Substitutions in a minibinder designed against carbon monoxide dehydrogenase

The target was carbon monoxide dehydrogenase from Oleomonas cavernae.

Target sequence: MEMIGAQRVNAPQQAVWEALNDTEVLRQCIPGCESITRVSPTNLEALVTLRIGPVKTSFKGAVTLSDINPPNGYTIKGEGNGGSAGQARGGAKVWLVREGGATVLNYAVNAEVSGKLAQLGARLIDATAKKLADDFFEKLGDIVAPPTAEVLAIREARGPFIWRLIKALVRGIRRLLGGGTSKPTGNPAG

Starting binder sequence: NEVEELAKTLPPDEASFARGLIYVATKIAQGKNDEAKEILDVMAEKVADNPDYLFAVGIFYDLADN

This is the structural model for those sequences.
Amino acid sequence: MEMIGAQRVNAPQQAVWEALNDTEVLRQCIPGCESITRVSPTNLEALVTLRIGPVKTSFKGAVTLSDINPPNGYTIKGEGNGGSAGQARGGAKVWLVREGGATVLNYAVNAEVSGKLAQLGARLIDATAKKLADDFFEKLGDIVAPPTAEVLAIREARGPFIWRLIKALVRGIRRLLGGGTSKPTGNPAG
Amino acid sequence: NEVEELAKTLPPDEASFARGLIYVATKIAQGKNDEAKEILDVMAEKVADNPDYLFAVGIFYDLADN
Repeated sequence: MEMIGAQRVNAPQQAVWEALNDTEVLRQCIPGCESITRVSPTNLEALVTLRIGPVKTSFKGAVTLSDINPPNGYTIKGEGNGGSAGQARGGAKVWLVREGGATVLNYAVNAEVSGKLAQLGARLIDATAKKLADDFFEKLGDIVAPPTAEVLAIREARGPFIWRLIKALVRGIRRLLGGGTSKPTGNPAG
Repeated sequence: NEVEELAKTLPPDEASFARGLIYVATKIAQGKNDEAKEILDVMAEKVADNPDYLFAVGIFYDLADN
């Protein structure tokens, strides 16, 4: 199934285009990305590890860029081999439209999987692909036009309660198991 | 407690998932990682068609693995 979306990025089109072609930016935006390397002007290789429920899979993937029309857009095609977990394929058409001093980043994405990953079911595959795509393009927009700390705090407070709960629980676990920094009386000299 | 107060404000189905996560976190904090994974297995089946909840469950699987 094809998923269409857009992100308004408060930055000039050239800046968004440069981010879309910056390997380090891409690494930060791809969920679970451990490494990404440009092997030619149009080909990249990536290692991505994702945990979806009980299933944890590392994908070694190949990315091919085509229809490259700077600074307006390109087509991304990707294939990933997760070994015994299965294979994934996908693509995105990306096109940028100037809107005053900002840019609308448009995308149309698709994904297919096989093997153990396909056993999750078509509805979950589509919803997961949508989540990963939305996360990728939101992160890219944030790198290009960083939100203020106030905006980040508002997003965190207004996000799904489940994610606020998860962050609190993770902090609690880290404090109990690894942190141990409590000082009951403050400075010993005082 | 701030976690318990947040859970009280959730719709019933989110509250049930939230209580599960709190229980898992307690087991991990006690070093009972195998028990935590057993609870996570049950939770993963209950939310099998919700990718946000499955990614959340995955975070706690990773914590239980160290």

All structures and binding effects described here were computed rather than measured, and may be mistaken.

1. Ala18Glu + Phe60Val + Tyr61Glu ranked lower than the parent, which was the starting design. Neither could be placed reliably on the target, so contacts did not explain the difference. The variant added an acidic side chain to helix 2 and replaced two aromatics in helix 4, possibly costing useful nonpolar surface.

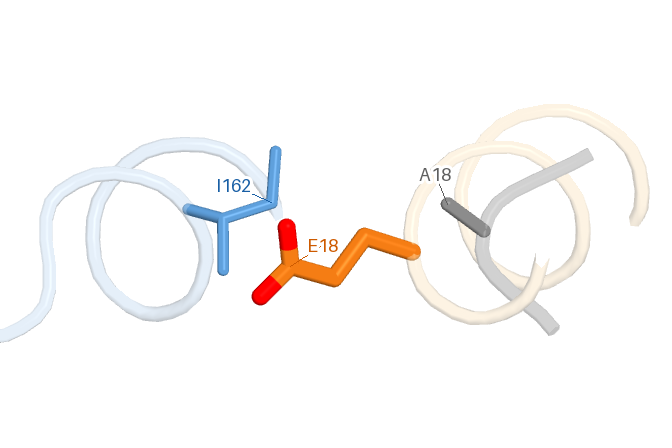
Ala18Glu and target Ile162, with the old binder laid onto the new pose, the old side chain in gray, the new one in orange and the target's residues in blue. Here and below, any dashes link polar atoms that lie close in one sampled model; the discussion ignores those that don't recur across predictions.

2. Ala18Val + Ile22Tyr came out behind in the prediction. Both substitutions enlarged side chains in helix 2, one adding a branch and the other a phenolic ring. The binding mode remained uncertain and offered no explanation.

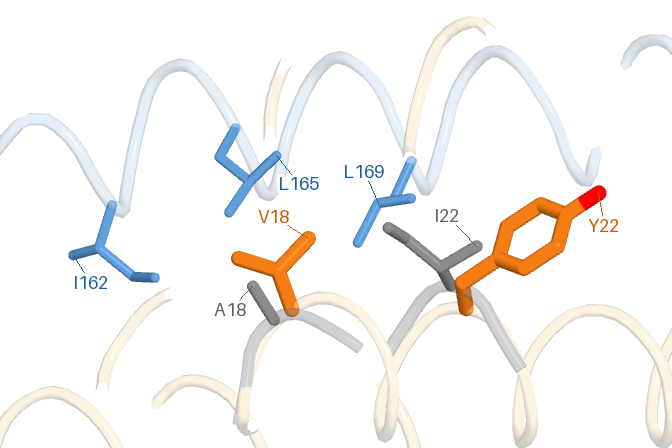
Ala18Val + Ile22Tyr, with target Ile162, Leu165 and Leu169.

3. Tyr53Thr + Phe60Tyr gave a predicted loss, leaving the starting design as the parent. Helix 4 lost a ring at position 53 and gained a hydroxyl at position 60. Without a dependable model of either complex, the loss could not be traced to a contact.

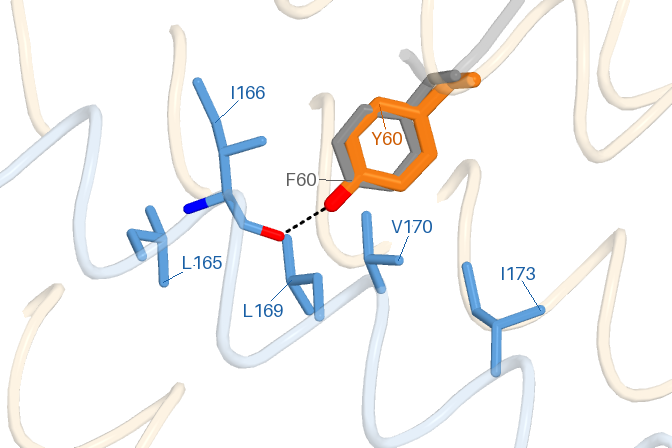
Phe60Tyr, with target Leu165, Ile166, Leu169, Val170 and Ile173.

4. Tyr53Trp + Leu54Met + Phe55Ile produced a large predicted gain and became the parent. With these consecutive substitutions in helix 4, the binder took up a well-defined position. Its Met54 lay against Gly53 and Pro54 of a target loop and Leu124 of a target helix. Ile55 met target Ala127, Lys131 and Trp163, whereas Trp53 only grazed target Ile162. A flexible methionine and a branched isoleucine plausibly suited this largely nonpolar surface, although the three contributions could not be separated.

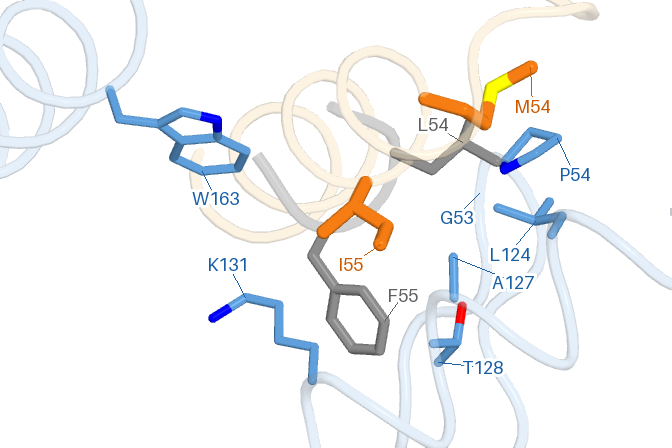
Leu54Met + Phe55Ile, with target Gly53, Pro54, Leu124, Ala127, Lys131 and Trp163.

5. With Glu14Arg + Asp65Thr, predicted affinity decreased sharply. In the parent, Glu14 of helix 2 rested on target Ile162, and Asp65 of helix 4 formed salt bridges with target Arg51 and Lys56. The variant could no longer be placed reliably. Losing the charge pairing was a likely cause, but the charge reversal at position 14 may also have mattered.

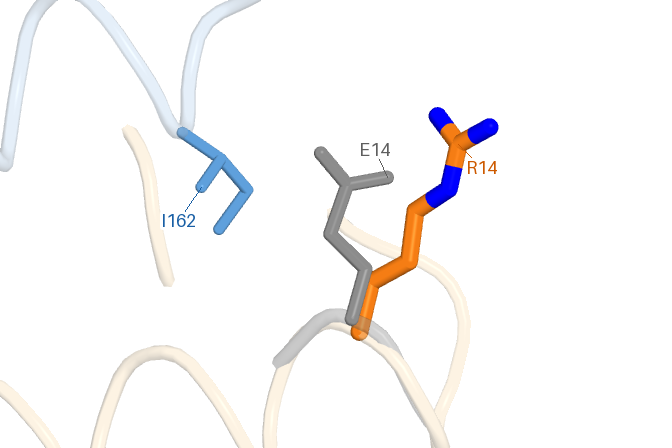
Glu14Arg and target Ile162, with the variant laid onto the parent's pose.

6. Met54Leu + Ile55Ser + Ala56Val ranked far lower, and its binding mode was unresolved. The parent's Met54 had reached target Gly53, Pro54 and Leu124, its Ile55 had met Ala127, Lys131 and Trp163, and its Ala56 had sat against Ile166. A small, polar serine probably could not replace the packing of isoleucine, while the branching of leucine and valine may have fitted the flanking sites poorly.

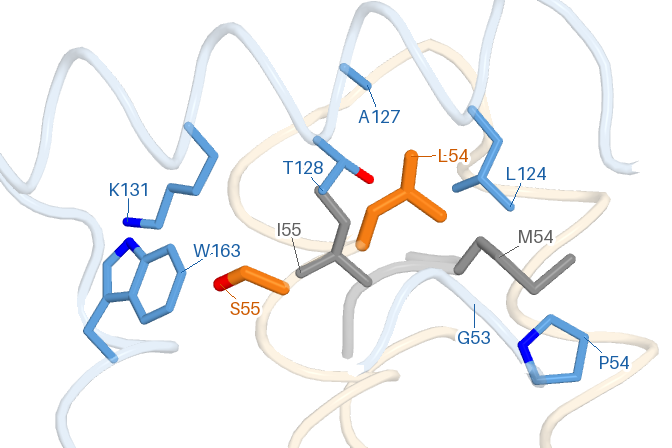
Met54Leu + Ile55Ser, with target Gly53, Pro54, Leu124, Ala127, Lys131 and Trp163.

7. Asp52Leu + Asp65Met was predicted to impair binding. Position 52, early in helix 4, exchanged a marginal contact with target Trp163 for an equally marginal one with Ala127. Met65 only brushed target Arg51, where aspartate had paired with both Arg51 and Lys56. Together with variant 5, this suggested that these basic strand residues favored an acidic partner, although position 65 was never changed alone.

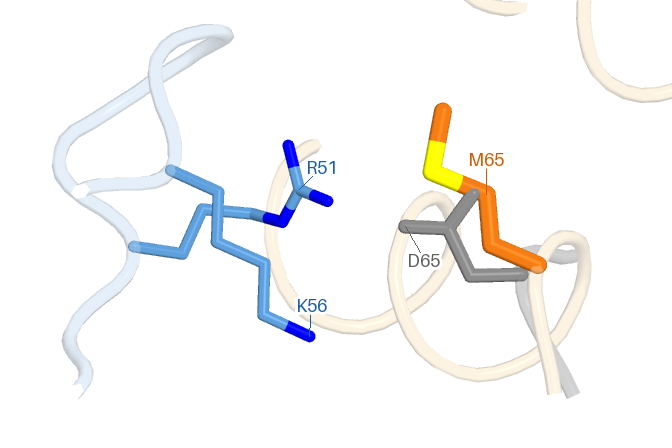
Asp65Met, with target Arg51 and Lys56.

8. Ala25Ile + Ile55Ser brought a large predicted loss, and no trustworthy complex emerged. In the parent, Ala25 of helix 2 fitted against target Leu169 and Ile173, where isoleucine may have been too bulky. Serine again removed the hydrocarbon that had met target Ala127, Lys131 and Trp163. Either change could have been responsible.

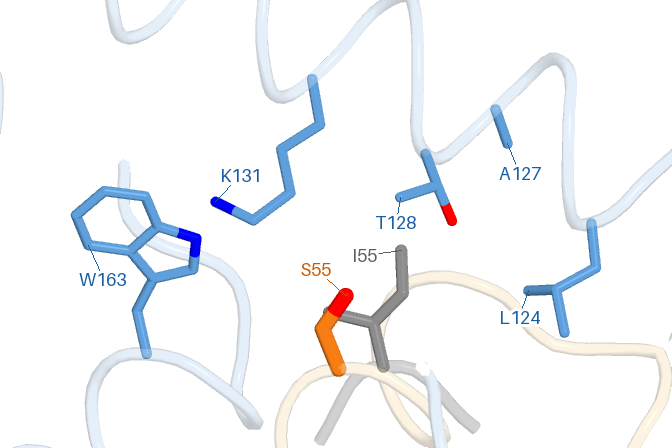
Ile55Ser, with target Leu124, Ala127, Thr128, Lys131 and Trp163.

9. Phe17Val + Pro51Ile + Tyr61Asp came out far behind in the prediction and had no settled position on the target. Three rings were removed from the interface: Phe17 in helix 2 had covered target Ile162, Pro51 in helix 4 had met target Arg123 and Leu124, and Tyr61 had lain against target Arg51 and Pro54. Aspartate can pair with arginine, but any such benefit was apparently outweighed, perhaps by lost packing or by the loss of proline's rigidity near the start of the helix.

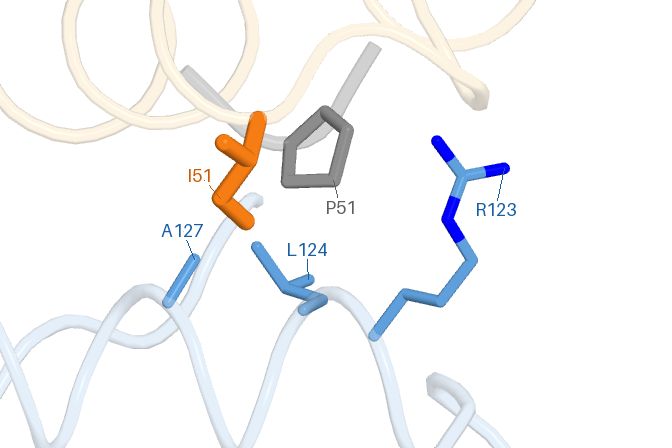
Pro51Ile and target Arg123, Leu124 and Ala127, with the variant laid onto the parent's pose.

10. Ala18Val + Ala25Ile + Ile55Ser was predicted to impair binding severely, and the binder's placement was again uncertain. This repeated variant 8 with an added change at Ala18, which had made only light contact with target Ile162 and Leu165. The larger valine evidently did not make up for the other two substitutions.

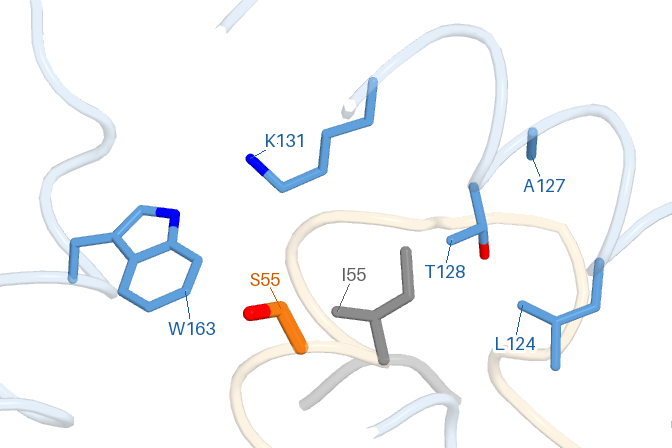
Ile55Ser in the triple variant, with target Leu124, Ala127, Thr128, Lys131 and Trp163.

11. With Pro12Leu + Asp52Val, predicted affinity increased greatly, and this variant replaced variant 4 as the parent. Val52 packed against target Trp163, which aspartate had scarcely reached. Since leucine had not made this contact in variant 7, shape may have mattered as well as hydrophobicity. Loop position 12 had no persistent target contact before or after, yet the surrounding interface shifted: binder Glu14 gained target Phe161, Leu6 and Leu10 lost it, and Val3 lost target Leu165. Removing the proline may therefore have contributed indirectly.

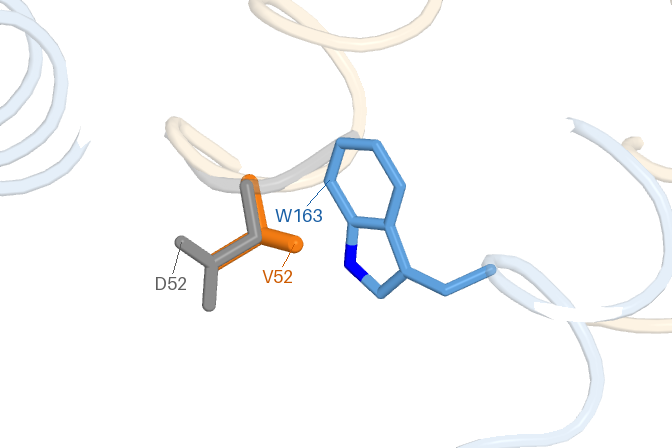
Asp52Val, with target Trp163.

12. Ala56Gly + Asn66Gln ranked higher and was carried forward as the parent. Alanine had pressed against target Ile166, whereas glycine only skimmed Trp163 and Ile166. At the binder's C terminus, glutamine just reached target Leu177, while asparagine had lacked a steady partner. Elsewhere, binder Phe60 gained packing with target Ile173, and binder Ile22 lost its contact with Leu169. Removing a methyl group may have let helix 4 settle differently, but the faint contacts at the substituted sites did not themselves explain the gain.

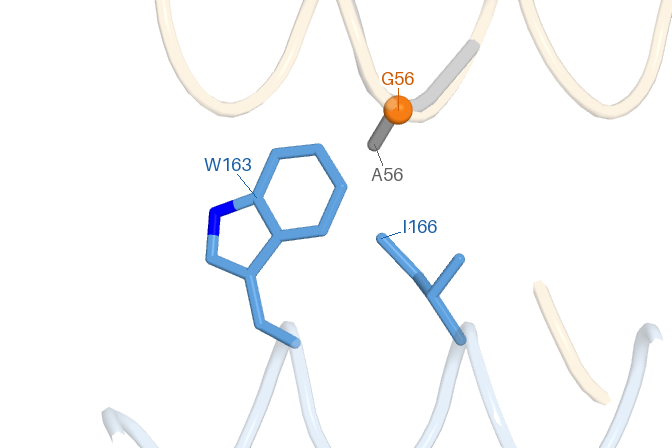
Ala56Gly, with target Trp163 and Ile166.

13. Phe17Tyr + Trp53Lys resulted in a predicted loss. Both of the parent's aromatics packed against target Ile162. Tyr17 preserved its contact, but Lys53 found no stable partner, and binder Glu14 lost target Phe161. Exchanging a broad indole ring for a flexible, charged chain beside a nonpolar residue seemed the likelier cause.

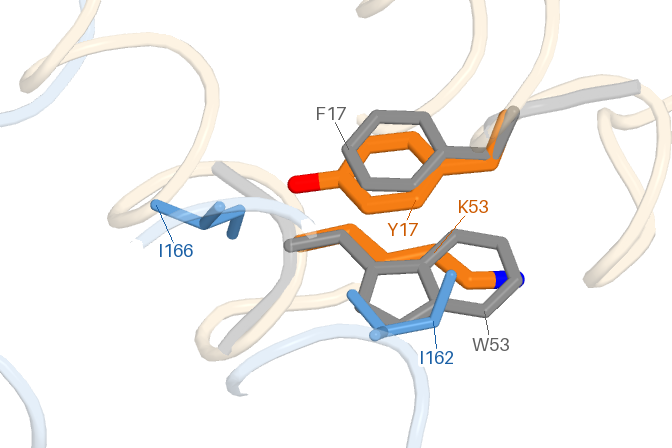
Phe17Tyr + Trp53Lys, with target Ile162 and Ile166.

14. Tyr61Phe + Leu63Glu ranked about level with the parent and was not kept. Phe61 retained the contacts with target Arg51 and Pro54, suggesting that the ring mattered more than the hydroxyl. Glu63, late in helix 4, met target Val170 as leucine had and added a salt bridge with Arg174. Binder Ile22, Ile59 and Phe60 also gained contacts with target Leu169, Ile166 and Val170, respectively. These additions brought no clear predicted gain, perhaps because stripping water from the carboxylate offset them.

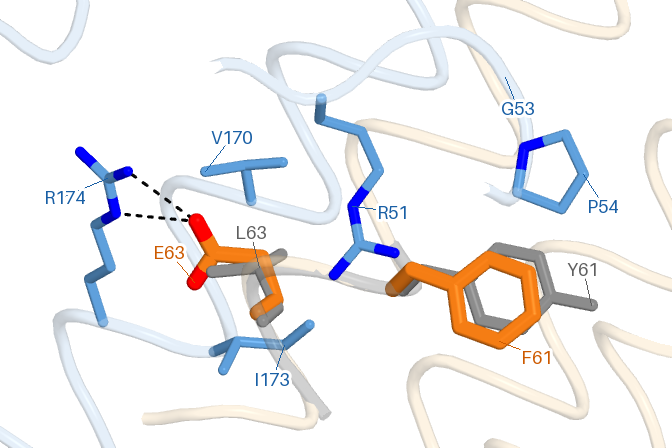
Tyr61Phe + Leu63Glu, with target Arg51, Pro54, Val170 and Arg174.

15. Trp53Tyr + Met54Leu + Gln66Asn came out behind in the prediction. All three substitutions restored starting residues. Tyr53 still rested on target Ile162, and Asn66 gave up only a faint contact with target Leu177. Leu54 kept target Leu124 but lost Gly53 and Pro54, suggesting that methionine's longer, unbranched chain was better able to span the target's helix and loop.

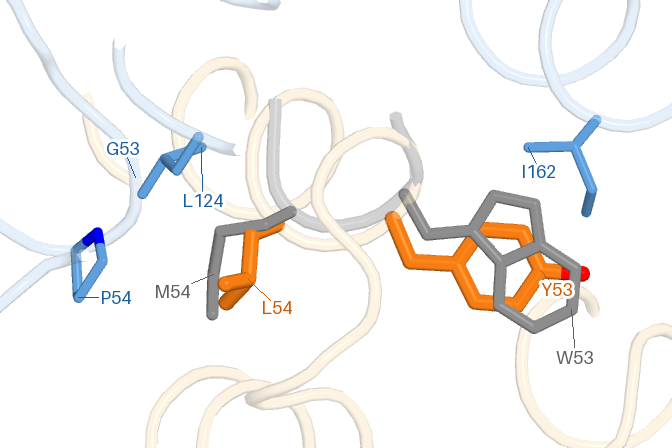
Trp53Tyr + Met54Leu, with target Gly53, Pro54, Leu124 and Ile162.

The best design overall was variant 12, which ranked far higher than the start and had a confidently predicted interface. It carried Pro12Leu + Asp52Val + Tyr53Trp + Leu54Met + Phe55Ile + Ala56Gly + Asn66Gln.

Final binder sequence: NEVEELAKTLPLDEASFARGLIYVATKIAQGKNDEAKEILDVMAEKVADNPVWMIGVGIFYDLADQ

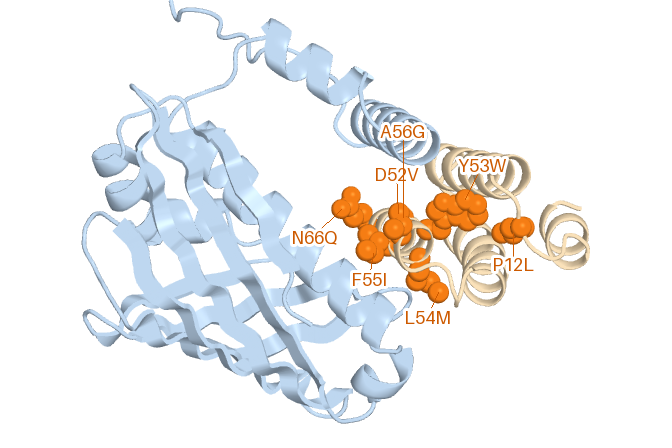
The final complex, with the target in pale blue, the binder in pale orange and side chains that differ from the start as orange spheres.

The predictions favored a mostly nonpolar interface carried by binder helix 4, though each preference was inferred from combined substitutions. At its center were branched aliphatic residues, Val52 and Ile55, against target Trp163, an aromatic at position 53 against target Ile162, and a long, flexible Met54 between target Pro54 and Leu124. Binder Pro51 met the target helix bearing Arg123, while Phe17, Leu21, Ala25 and Ile28 of helix 2 joined Ile59, Phe60 and Leu63 along the target's hydrophobic stretch from Ile162 to Ile173. Near target Arg51, the models favored an aromatic ring at binder position 61 and the acidic Asp62 and Asp65. They argued against serine at binder position 55, lysine at 53, leucine at 54, added bulk at 25 or 56, and removal of the ring at 61 or the charge at 65.